Biochemist: The target is the putative transcription factor YdeB from Bacillus subtilis.

Target sequence: MFQIGDNIVYPMHGAGIIEAIEEKEFLEEKQQYYVIRMSISNMTVMIPTSKILSSNIRPVTDILALKHIMHIFQHGESDRLLPWKQRYKINTDKIKTGEIQEGAEVVRDLMRMKKEKALNASEKKMLDNAYEFLISELEVIKGITEKQIKSFG

Starting minibinder: MRRPKDNETALAVLVQKVRPRNARELARLVRAVVRRARSLVLDNYELRGGLVIVAEVRYSPRSGEHTITVAVYEVR

Computed backbone of the complex, before any changes:
């Protein structure tokens, strides 16, 4: 059960905040909805409270876990000399988990490759998307500093 | 926006307010919200049936805004 003011993550769609819990009548059906403001877009998403537990929505990562994520991003090994198709599938699967650590690893690895040679179009799009999702979640971690967010750039 | 049928269960409603320059841009924005709504539901629910997606656009002369509302229902 989420509360007003909670930050949440929609896997593969980014972070949001629960702004309200409201009874809404859509098409003559009254239900109680979580009203969620998405940080990536100026969009409001409303989910029936009865459906939240059957979804993949999760709480945002807390500040204590962030130190581990930063360590993985800065110092983790990305020595994968696999063919491009295998690397792309692995990164795709990591993004689908919706976990911040997995997304950070994808961003780290693609940024390291970018420094060595040009990324292809699919890799550029993947990096842009994964980075946007990562930053959207980082920005809503209570206690995070701007310096910490910039350390992922 | 139409009334849901008895075998339809609401999963999500997405709302976005926009100020399109013309009808073509409005249509593009509506399609974008529909795609986002479908993707959000498919990525975040384990569905047992099909989907019905209903889009509504309302214009407010006072604000000059178009409100795009997209509701996604599971069909049992």
């Amino acid at each position: 059960m989420f509360q007003i003011g909670d930050n949440i993550v929609y896997p593969m769609h980014g972070a949001g905040i629960i702004e309200a819990i409201e009874e809404k009548e859509f098409l003559e059906e009254k239900q109680q909805y979580y009203v969620i403001r998405m940080s990536i877009s100026n969009m409001t998403v409303m989910i029936p409270t009865s459906k939240i537990l059957s979804s993949n929505i999760r709480p945002v990562t807390d500040i204590l876990a962030l130190k581990h994520i930063m360590h993985i991003f800065q110092h983790g090994e990305s020595d994968r000399l696999l063919p491009w198709k295998q690397r792309y599938k692995i990164n795709t699967d990591k993004i689908k988990t919706g976990e911040i650590q997995e997304g950070a690893e994808v961003v780290r690895d693609l940024m390291r490759m970018k420094k060595e040679k040009a990324l292809n179009a699919s890799e550029k799009k993947m990096l842009d998307n994964a980075y946007e999702f990562l930053i959207s979640e980082l920005e809503v971690i209570k206690g995070i500093t701007e310096k910490q967010i910039k350390s992922f750039g | 926006m139409r009334r849901p049928k008895d075998n339809e269960t609401a999963l999500a409603v997405l709302v976005q307010k926009v100020r399109p320059r013309n009808a073509r841009e409005l249509a593009r924005l509506v399609r974008a919200v529909v795609r986002r709504a479908r993707s959000l539901v498919l990525d975040n629910y384990e569905l047992r049936g099909g989907l019905v997606i209903v889009a509504e656009v309302r214009y407010s002369p006072r604000s000059g805004e178009h409100t795009i509302t997209v509701a996604v229902y599971e069909v049992r």

All structures and binding changes here are computed predictions, not experimental observations.

In the binder's first strand, Ala12 grazes target Met46, Ile47 and Pro48, while Val13 meets target Phe26 and pairs backbones with Met46. Does alanine 12 to asparagine, with valine 13 to methionine, outperform the starting design?

Structural biologist: No, it is predicted to underperform, so both are dropped. Binder Asn12 hydrogen-bonds to target Tyr10, and Met13 keeps the backbone pairing but leaves target Phe26. Burying a polar amide or losing the aromatic contact could be responsible.

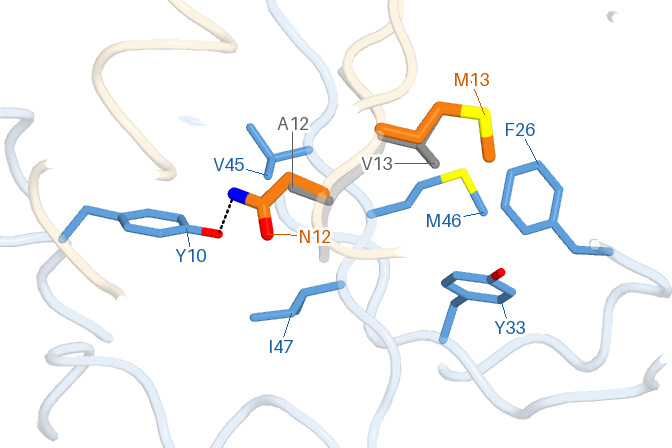
Valine 13 to methionine and alanine 12 to asparagine near target Tyr10, Phe26 and Met46, with old side chains gray, new ones orange and target residues blue. In every panel, a dashed line is a polar contact in that particular model; the description keeps to bonds found in a majority of the models.

Biochemist: On the binder's first helix, Ser39 skims target His13, and Leu40 rests against target Tyr10 and Val45. Do serine 39 to tyrosine and leucine 40 to serine hold the target more firmly?

Structural biologist: No, slightly less firmly in the model. Binder Tyr39 adds little contact, while Ser40 hydrogen-bonds to target Tyr10 and meets His13 but loses Val45. The polar bond may only partly repay the lost hydrophobic packing.

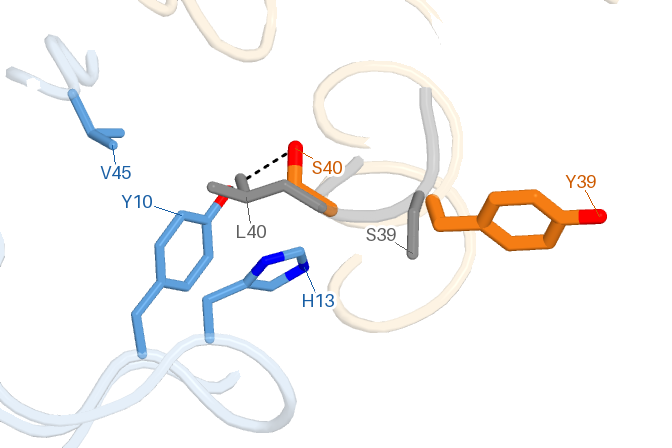
Leucine 40 to serine and serine 39 to tyrosine, with target Tyr10, His13 and Val45.

Biochemist: Say whether valine 13 to asparagine plus leucine 40 to threonine raises binding. The originals contact target Phe26, Met46, Tyr10 and Val45.

Structural biologist: It doesn't; predicted binding falls sharply. No reliable bound arrangement emerges, so I can't describe new contacts. Making two hydrophobic interface residues polar at once probably removes too much nonpolar surface.

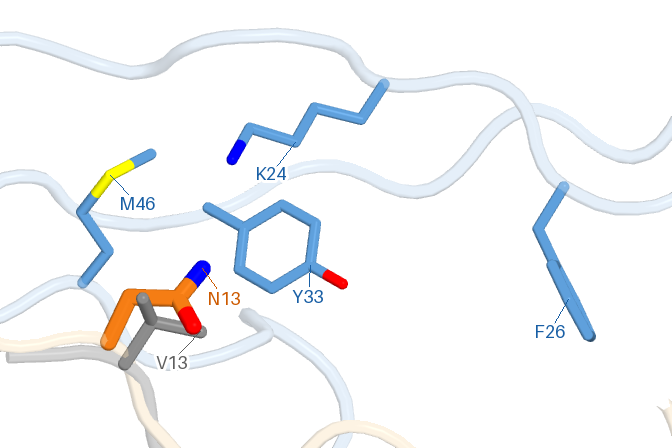
Valine 13 to asparagine, with target Phe26, Tyr33 and Met46.

Biochemist: Binder Val13 touches target Phe26, and the helix's Asn44 touches target Tyr10 and bonds to the Asn56 backbone. With valine 13 to tyrosine and asparagine 44 to tyrosine, would binding strengthen?

Structural biologist: No, it is expected to weaken greatly. Binder Tyr13 reaches target Lys24 and Tyr33, and Tyr44 spreads across target Tyr10, Pro11, His13, Ser55 and Asn56. Despite the added contacts, one or both rings may be too bulky to seat well.

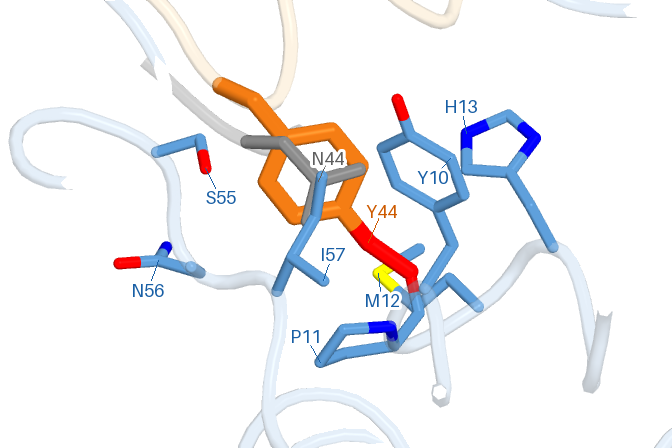
Asparagine 44 to tyrosine, with target Tyr10, Pro11 and Asn56.

Biochemist: The binder's loop residue Arg3 forms a salt bridge with target Glu28, and its helical Arg36 leans on target Met43. Is arginine 3 to proline with arginine 36 to tyrosine better, worse or a tie?

Structural biologist: A predicted tie, so the starting design remains the current lead. Binder Pro3 meets target Leu27, while Tyr36 keeps target Met43 and hydrogen-bonds to Ser41. The salt bridge seems dispensable, or the new contacts offset its loss.

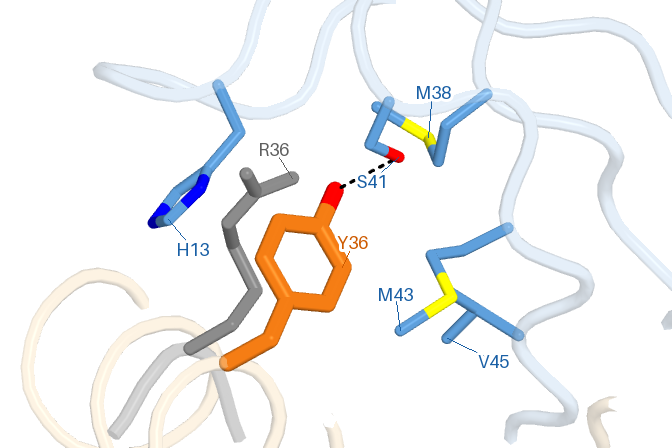
Arginine 36 to tyrosine, with target Ser41 and Met43.

Biochemist: Tell me what alanine 12 to leucine alone does to affinity. That alanine only brushes target Met46, Ile47 and Pro48.

Structural biologist: It raises predicted affinity, and this design becomes the current lead. Binder Leu12 lightly contacts the same residues plus target Tyr10, and the binder's helix gains hydrogen bonds to target Tyr10 and Pro11. Leucine may fill hydrophobic space better, though such light contacts don't fully explain the gain.

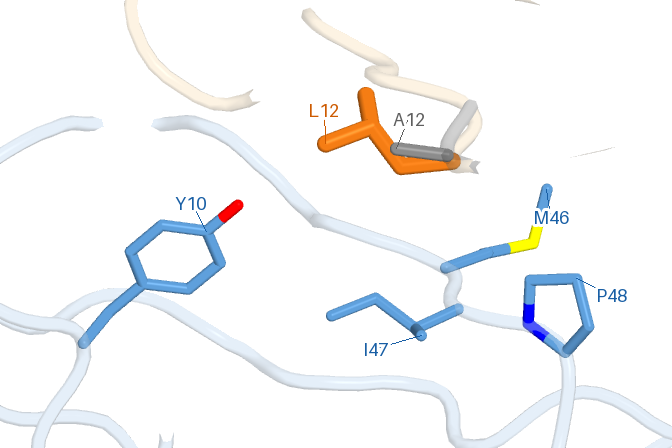
Alanine 12 to leucine, with target Tyr10, Met46, Ile47 and Pro48.

Biochemist: The binder's strand residue Leu14 touches target Met43 and Val45, and its Arg36 shares Met43. Does leucine 14 to isoleucine with arginine 36 to threonine outperform the current lead?

Structural biologist: No, they are predicted to perform alike, and neither mutation is kept. Both replacements retain those partners, suggesting that this patch accepts differently shaped side chains.

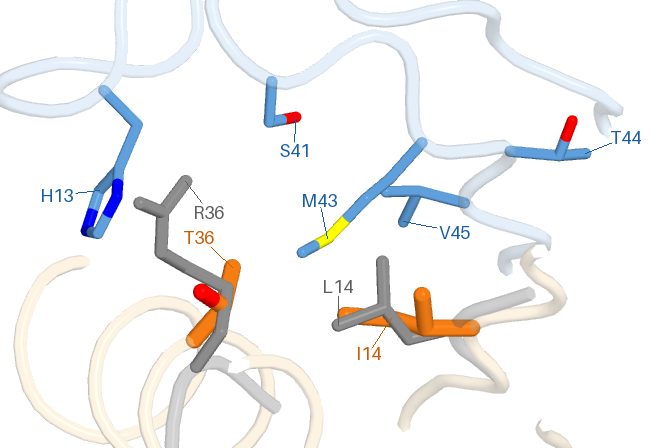
Leucine 14 to isoleucine and arginine 36 to threonine, with target Met43 and Val45.

Biochemist: On the binder's helix, Asp43 touches target Met12 and hydrogen-bonds to His13. I'm curious whether aspartate 43 to phenylalanine leaves the target more firmly bound.

Structural biologist: No, far less firmly, by prediction. The ring contacts target Pro11, Met12 and Lys96 but cannot replace the bond to His13, and neighboring hydrogen bonds to target Tyr10 and Pro11 disappear. This spot probably needs a compact polar group.

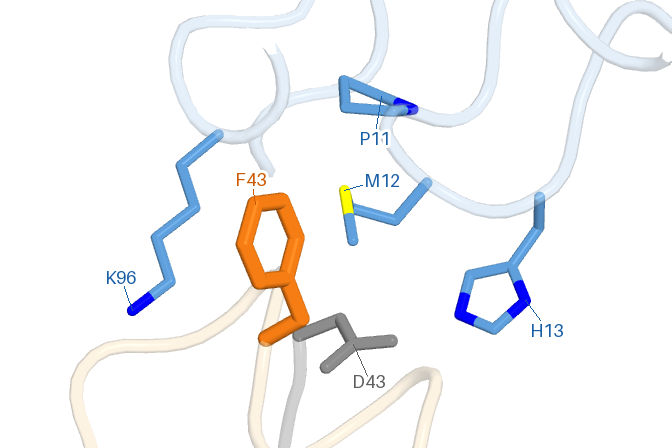
Aspartate 43 to phenylalanine, with target Pro11, Met12, His13 and Lys96.

Biochemist: The binder's strand residue Thr9 meets target Lys51, and its Asn44 now touches target Tyr10 and bonds to Pro11. Say whether threonine 9 to glutamine with asparagine 44 to methionine raises binding.

Structural biologist: It doesn't; it lowers computed binding. Binder Gln9 hydrogen-bonds to target Lys51, while Met44 gives up target Pro11 and reaches Ile47, Ser55 and Ile57. As with tyrosine, bulk at 44 is a suspect, though neither design isolates it.

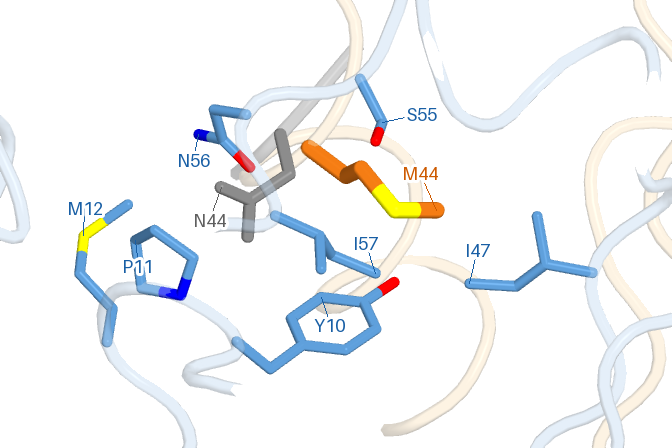
Asparagine 44 to methionine, with target Tyr10, Pro11, Ile47 and Ile57.

Biochemist: In the loop after the binder's helix, Tyr45 touches target Ser55, and Glu46 has no steady partner. Would tyrosine 45 to methionine with glutamate 46 to proline strengthen binding?

Structural biologist: Yes, slightly, in the prediction, so both join the current lead. Binder Met45 lightly contacts target Tyr10, Ile47, Lys51 and Ser55, and Pro46 settles against target Ser54. Proline might stiffen the loop, but either mutation could account for the gain.

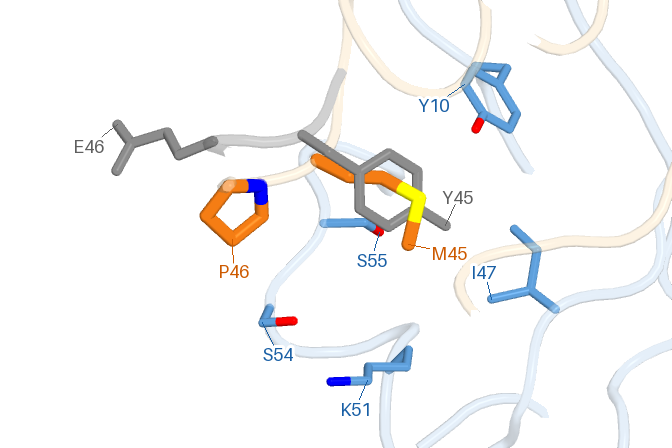
Tyrosine 45 to methionine and glutamate 46 to proline, with target Ile47, Ser54 and Ser55.

Biochemist: Binder Pro46 meets target Ser54, and Tyr73, in the binder's third strand, meets target Leu27. Call proline 46 to glutamate with tyrosine 73 to arginine better, worse or a tie.

Structural biologist: A tie in the model, so the current lead stays. Binder Glu46 only grazes target Ser54, while Arg73 keeps target Leu27, probably through its hydrocarbon stem. Proline therefore doesn't look essential at 46.

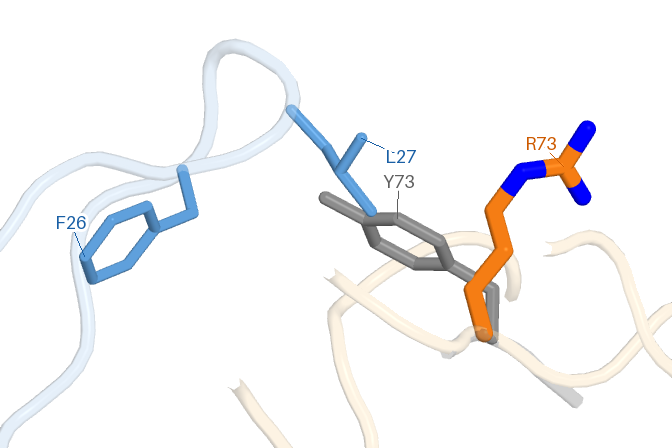
Tyrosine 73 to arginine, with target Phe26 and Leu27.

Biochemist: Val41 in the binder's helix has no stable target contact. What does valine 41 to phenylalanine do to affinity?

Structural biologist: It lowers predicted affinity. The ring hardly reaches target Tyr10, and the contacts don't explain the loss. It might disturb the binder's own packing.

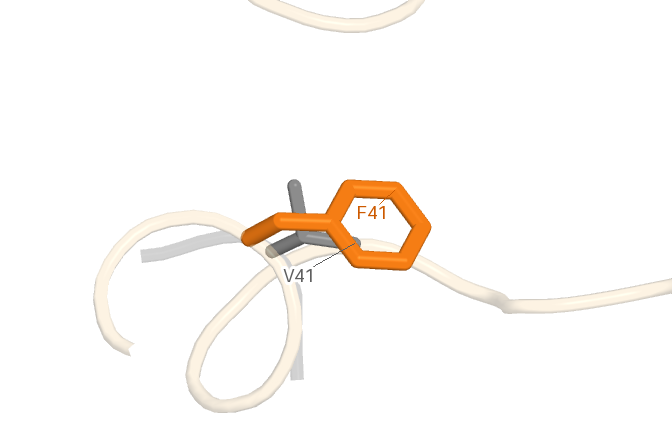
Valine 41 to phenylalanine, with no target residue close enough to draw.

Biochemist: The binder's strand residue Ala10 skims target Gln31, Tyr33, Pro48 and Lys51; its Asn44 contacts target Tyr10, Pro11 and Asn56. Does alanine 10 to glutamate with asparagine 44 to alanine outperform the current lead?

Structural biologist: Yes, it is predicted to, and both are carried forward. Binder Glu10 lies against target Tyr33 and hydrogen-bonds to it. Binder Ala44 loses the hydrogen bond to target Pro11 but still touches it and Tyr10, and keeps the backbone bond with Asn56. The gain could reflect the new polar bond, an easier fit at 44, or both.

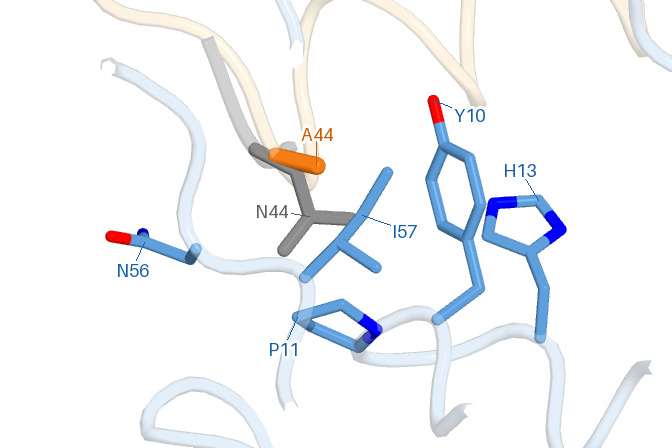
Asparagine 44 to alanine, with target Tyr10, Pro11 and Asn56.

Biochemist: Binder Arg36 still leans on target Met43. Does arginine 36 to isoleucine hold the target more firmly?

Structural biologist: No, about as firmly in the model, so arginine stays. Isoleucine also contacts target Met43, suggesting that this contact doesn't depend on a positive charge.

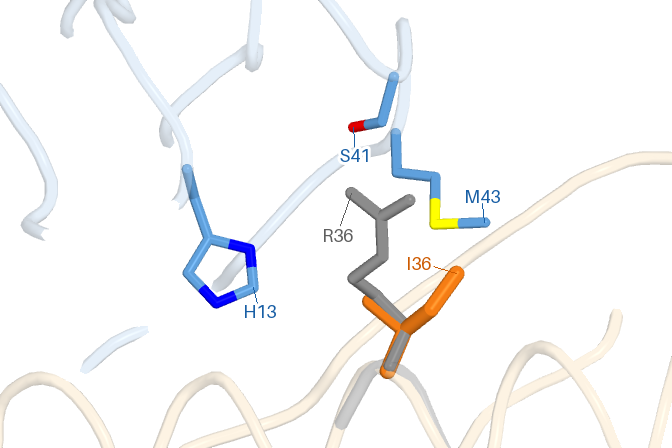
Arginine 36 to isoleucine, with target His13, Ser41 and Met43.

Biochemist: Binder Glu10 bonds to target Tyr33, and Ala44 sits against target Tyr10 and Pro11. Say whether glutamate 10 to proline with alanine 44 to asparagine raises binding.

Structural biologist: It doesn't; predicted binding drops. Binder Pro10 touches target Tyr33 without a hydrogen bond, while Asn44 regains its bond to target Pro11. Proline often suits strands poorly, and asparagine may fit less easily than alanine; the two effects can't be separated here.

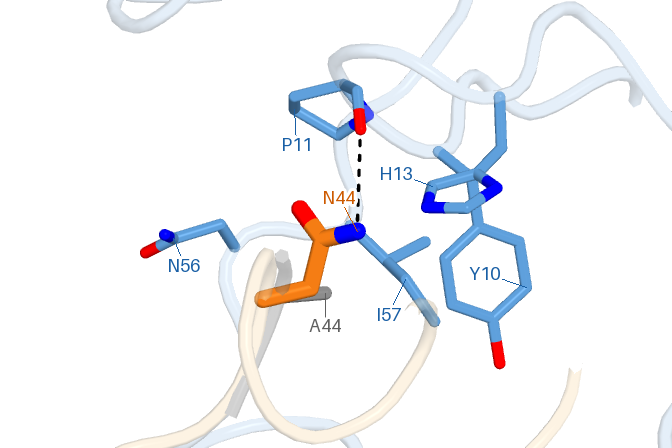
Alanine 44 to asparagine, with target Tyr10, Pro11 and Asn56.

Biochemist: Binder Thr9 now just brushes target Lys51, and Ala32 in the binder's helix has no steady partner. Would threonine 9 to glutamate with alanine 32 to tyrosine strengthen binding?

Structural biologist: No, expected binding stays about the same, and neither is kept. Binder Glu9 forms a salt bridge with target Lys51, and Tyr32 reaches target Met43. These contacts may be too exposed to water to add much.

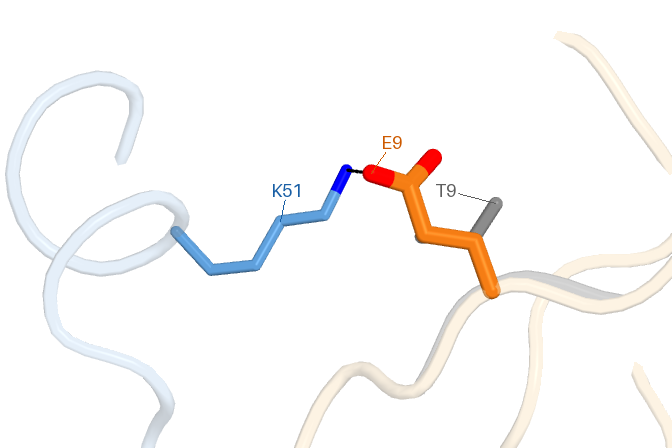
Threonine 9 to glutamate, with target Lys51.

Biochemist: On the binder's helix, Val33 grazes target Met43 and Val41 grazes target Tyr10. Is valine 33 to alanine with valine 41 to leucine better, worse or a tie?

Structural biologist: A computed tie, leaving the current lead unchanged. Binder Ala33 has no steady target contact, and Leu41 still only skims target Tyr10. Both positions seem peripheral, with leucine apparently easier to accommodate at 41 than phenylalanine.

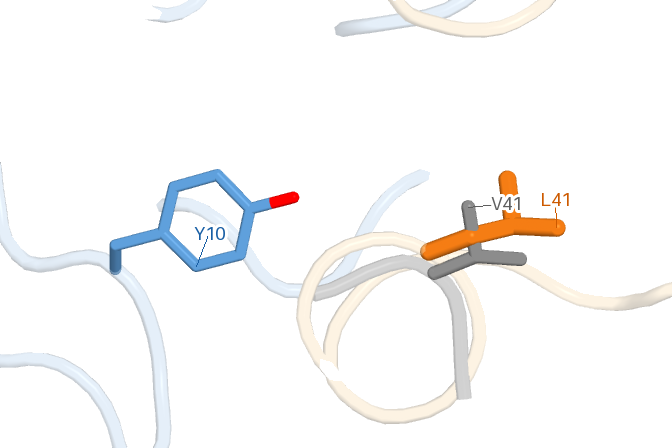
Valine 41 to leucine, with target Tyr10.

Biochemist: Binder Arg3 now lies against target Phe26 and Leu27, and Arg36 against target Met43. Tell me what arginine 3 to tryptophan with arginine 36 to leucine does to affinity.

Structural biologist: Predicted affinity is essentially unchanged, so neither is adopted. Binder Trp3 contacts target Lys24 and Phe26 and hydrogen-bonds to Glu29, while Leu36 keeps target Met43. The binder's opening loop changes partners between designs, so it is probably a weak anchor.

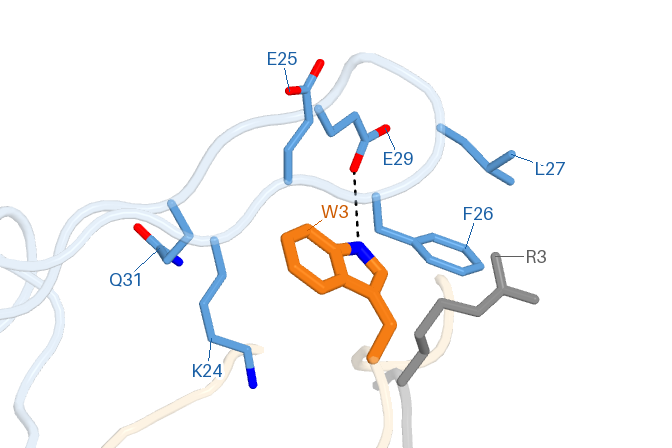
Arginine 3 to tryptophan, with target Lys24, Phe26, Leu27 and Glu29.

Biochemist: Binder Leu40 touches target Tyr10 and His13, its backbone bonding to that tyrosine, and Ala44 touches target Tyr10 and Pro11. Does leucine 40 to isoleucine with alanine 44 to asparagine outperform the current lead?

Structural biologist: No, it is predicted to underperform by a wide margin. Binder Ile40 keeps both partners but loses the hydrogen bond, while Asn44 bonds to target Pro11. Isoleucine branches close to the backbone and, together with a larger residue one turn away, may unsettle the helix against the target.

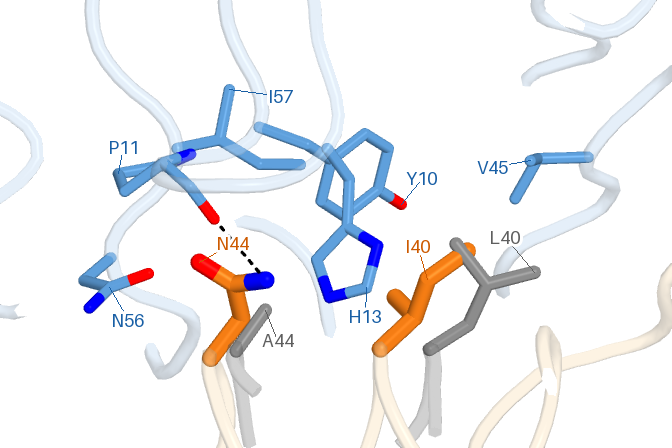
Alanine 44 to asparagine and leucine 40 to isoleucine, with target Tyr10, Pro11, His13 and Asn56.

Biochemist: Which design is best overall?

Structural biologist: The one combining alanine 10 to glutamate, alanine 12 to leucine, asparagine 44 to alanine, tyrosine 45 to methionine and glutamate 46 to proline. It is predicted to bind far better than the start, with a confidently modelled interface.

Final sequence: MRRPKDNETELLVLVQKVRPRNARELARLVRAVVRRARSLVLDAMPLRGGLVIVAEVRYSPRSGEHTITVAVYEVR

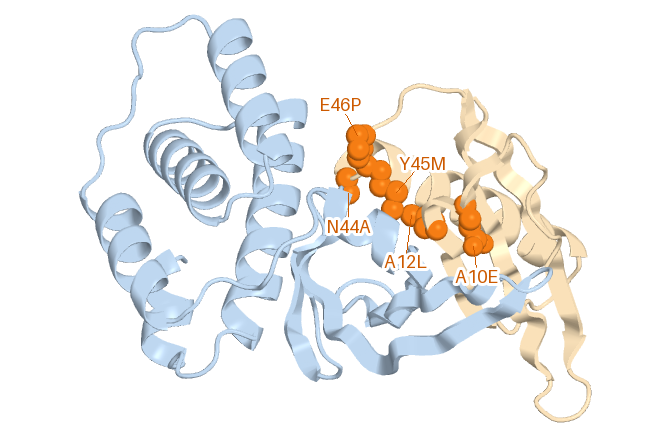
The final complex, with the target pale blue, the binder pale orange and side chains that differ from the start as orange spheres.

Biochemist: What does this target want from a binder?

Structural biologist: The predictions favor a strand and a helix working together. In the strand, binder Val13 and Val15 pair backbones with target Met46 and Thr44. Hydrophobic side chains at 12 and 14 cover target Val45 and Met43, and leucine at 12 is the only gain traced to a single mutation. Glutamate at 10 offers target Tyr33 a hydrogen-bond acceptor.

On the helix, they favor leucine at 40 against target Tyr10 and His13, aspartate at 43 bonding to that histidine, and a small alanine at 44, whose backbone bonds to target Asn56. Methionine and proline at 45 and 46 together add a little, while positions 3 and 36 accept varied side chains.

They disfavor phenylalanine at 41 or 43. They also disfavor designs that enlarge 44 or replace binder Val13 or Leu40, although that evidence comes from paired mutations. Extra contacts at the edges bring little predicted benefit, so the fit of the central strand and helix comes first.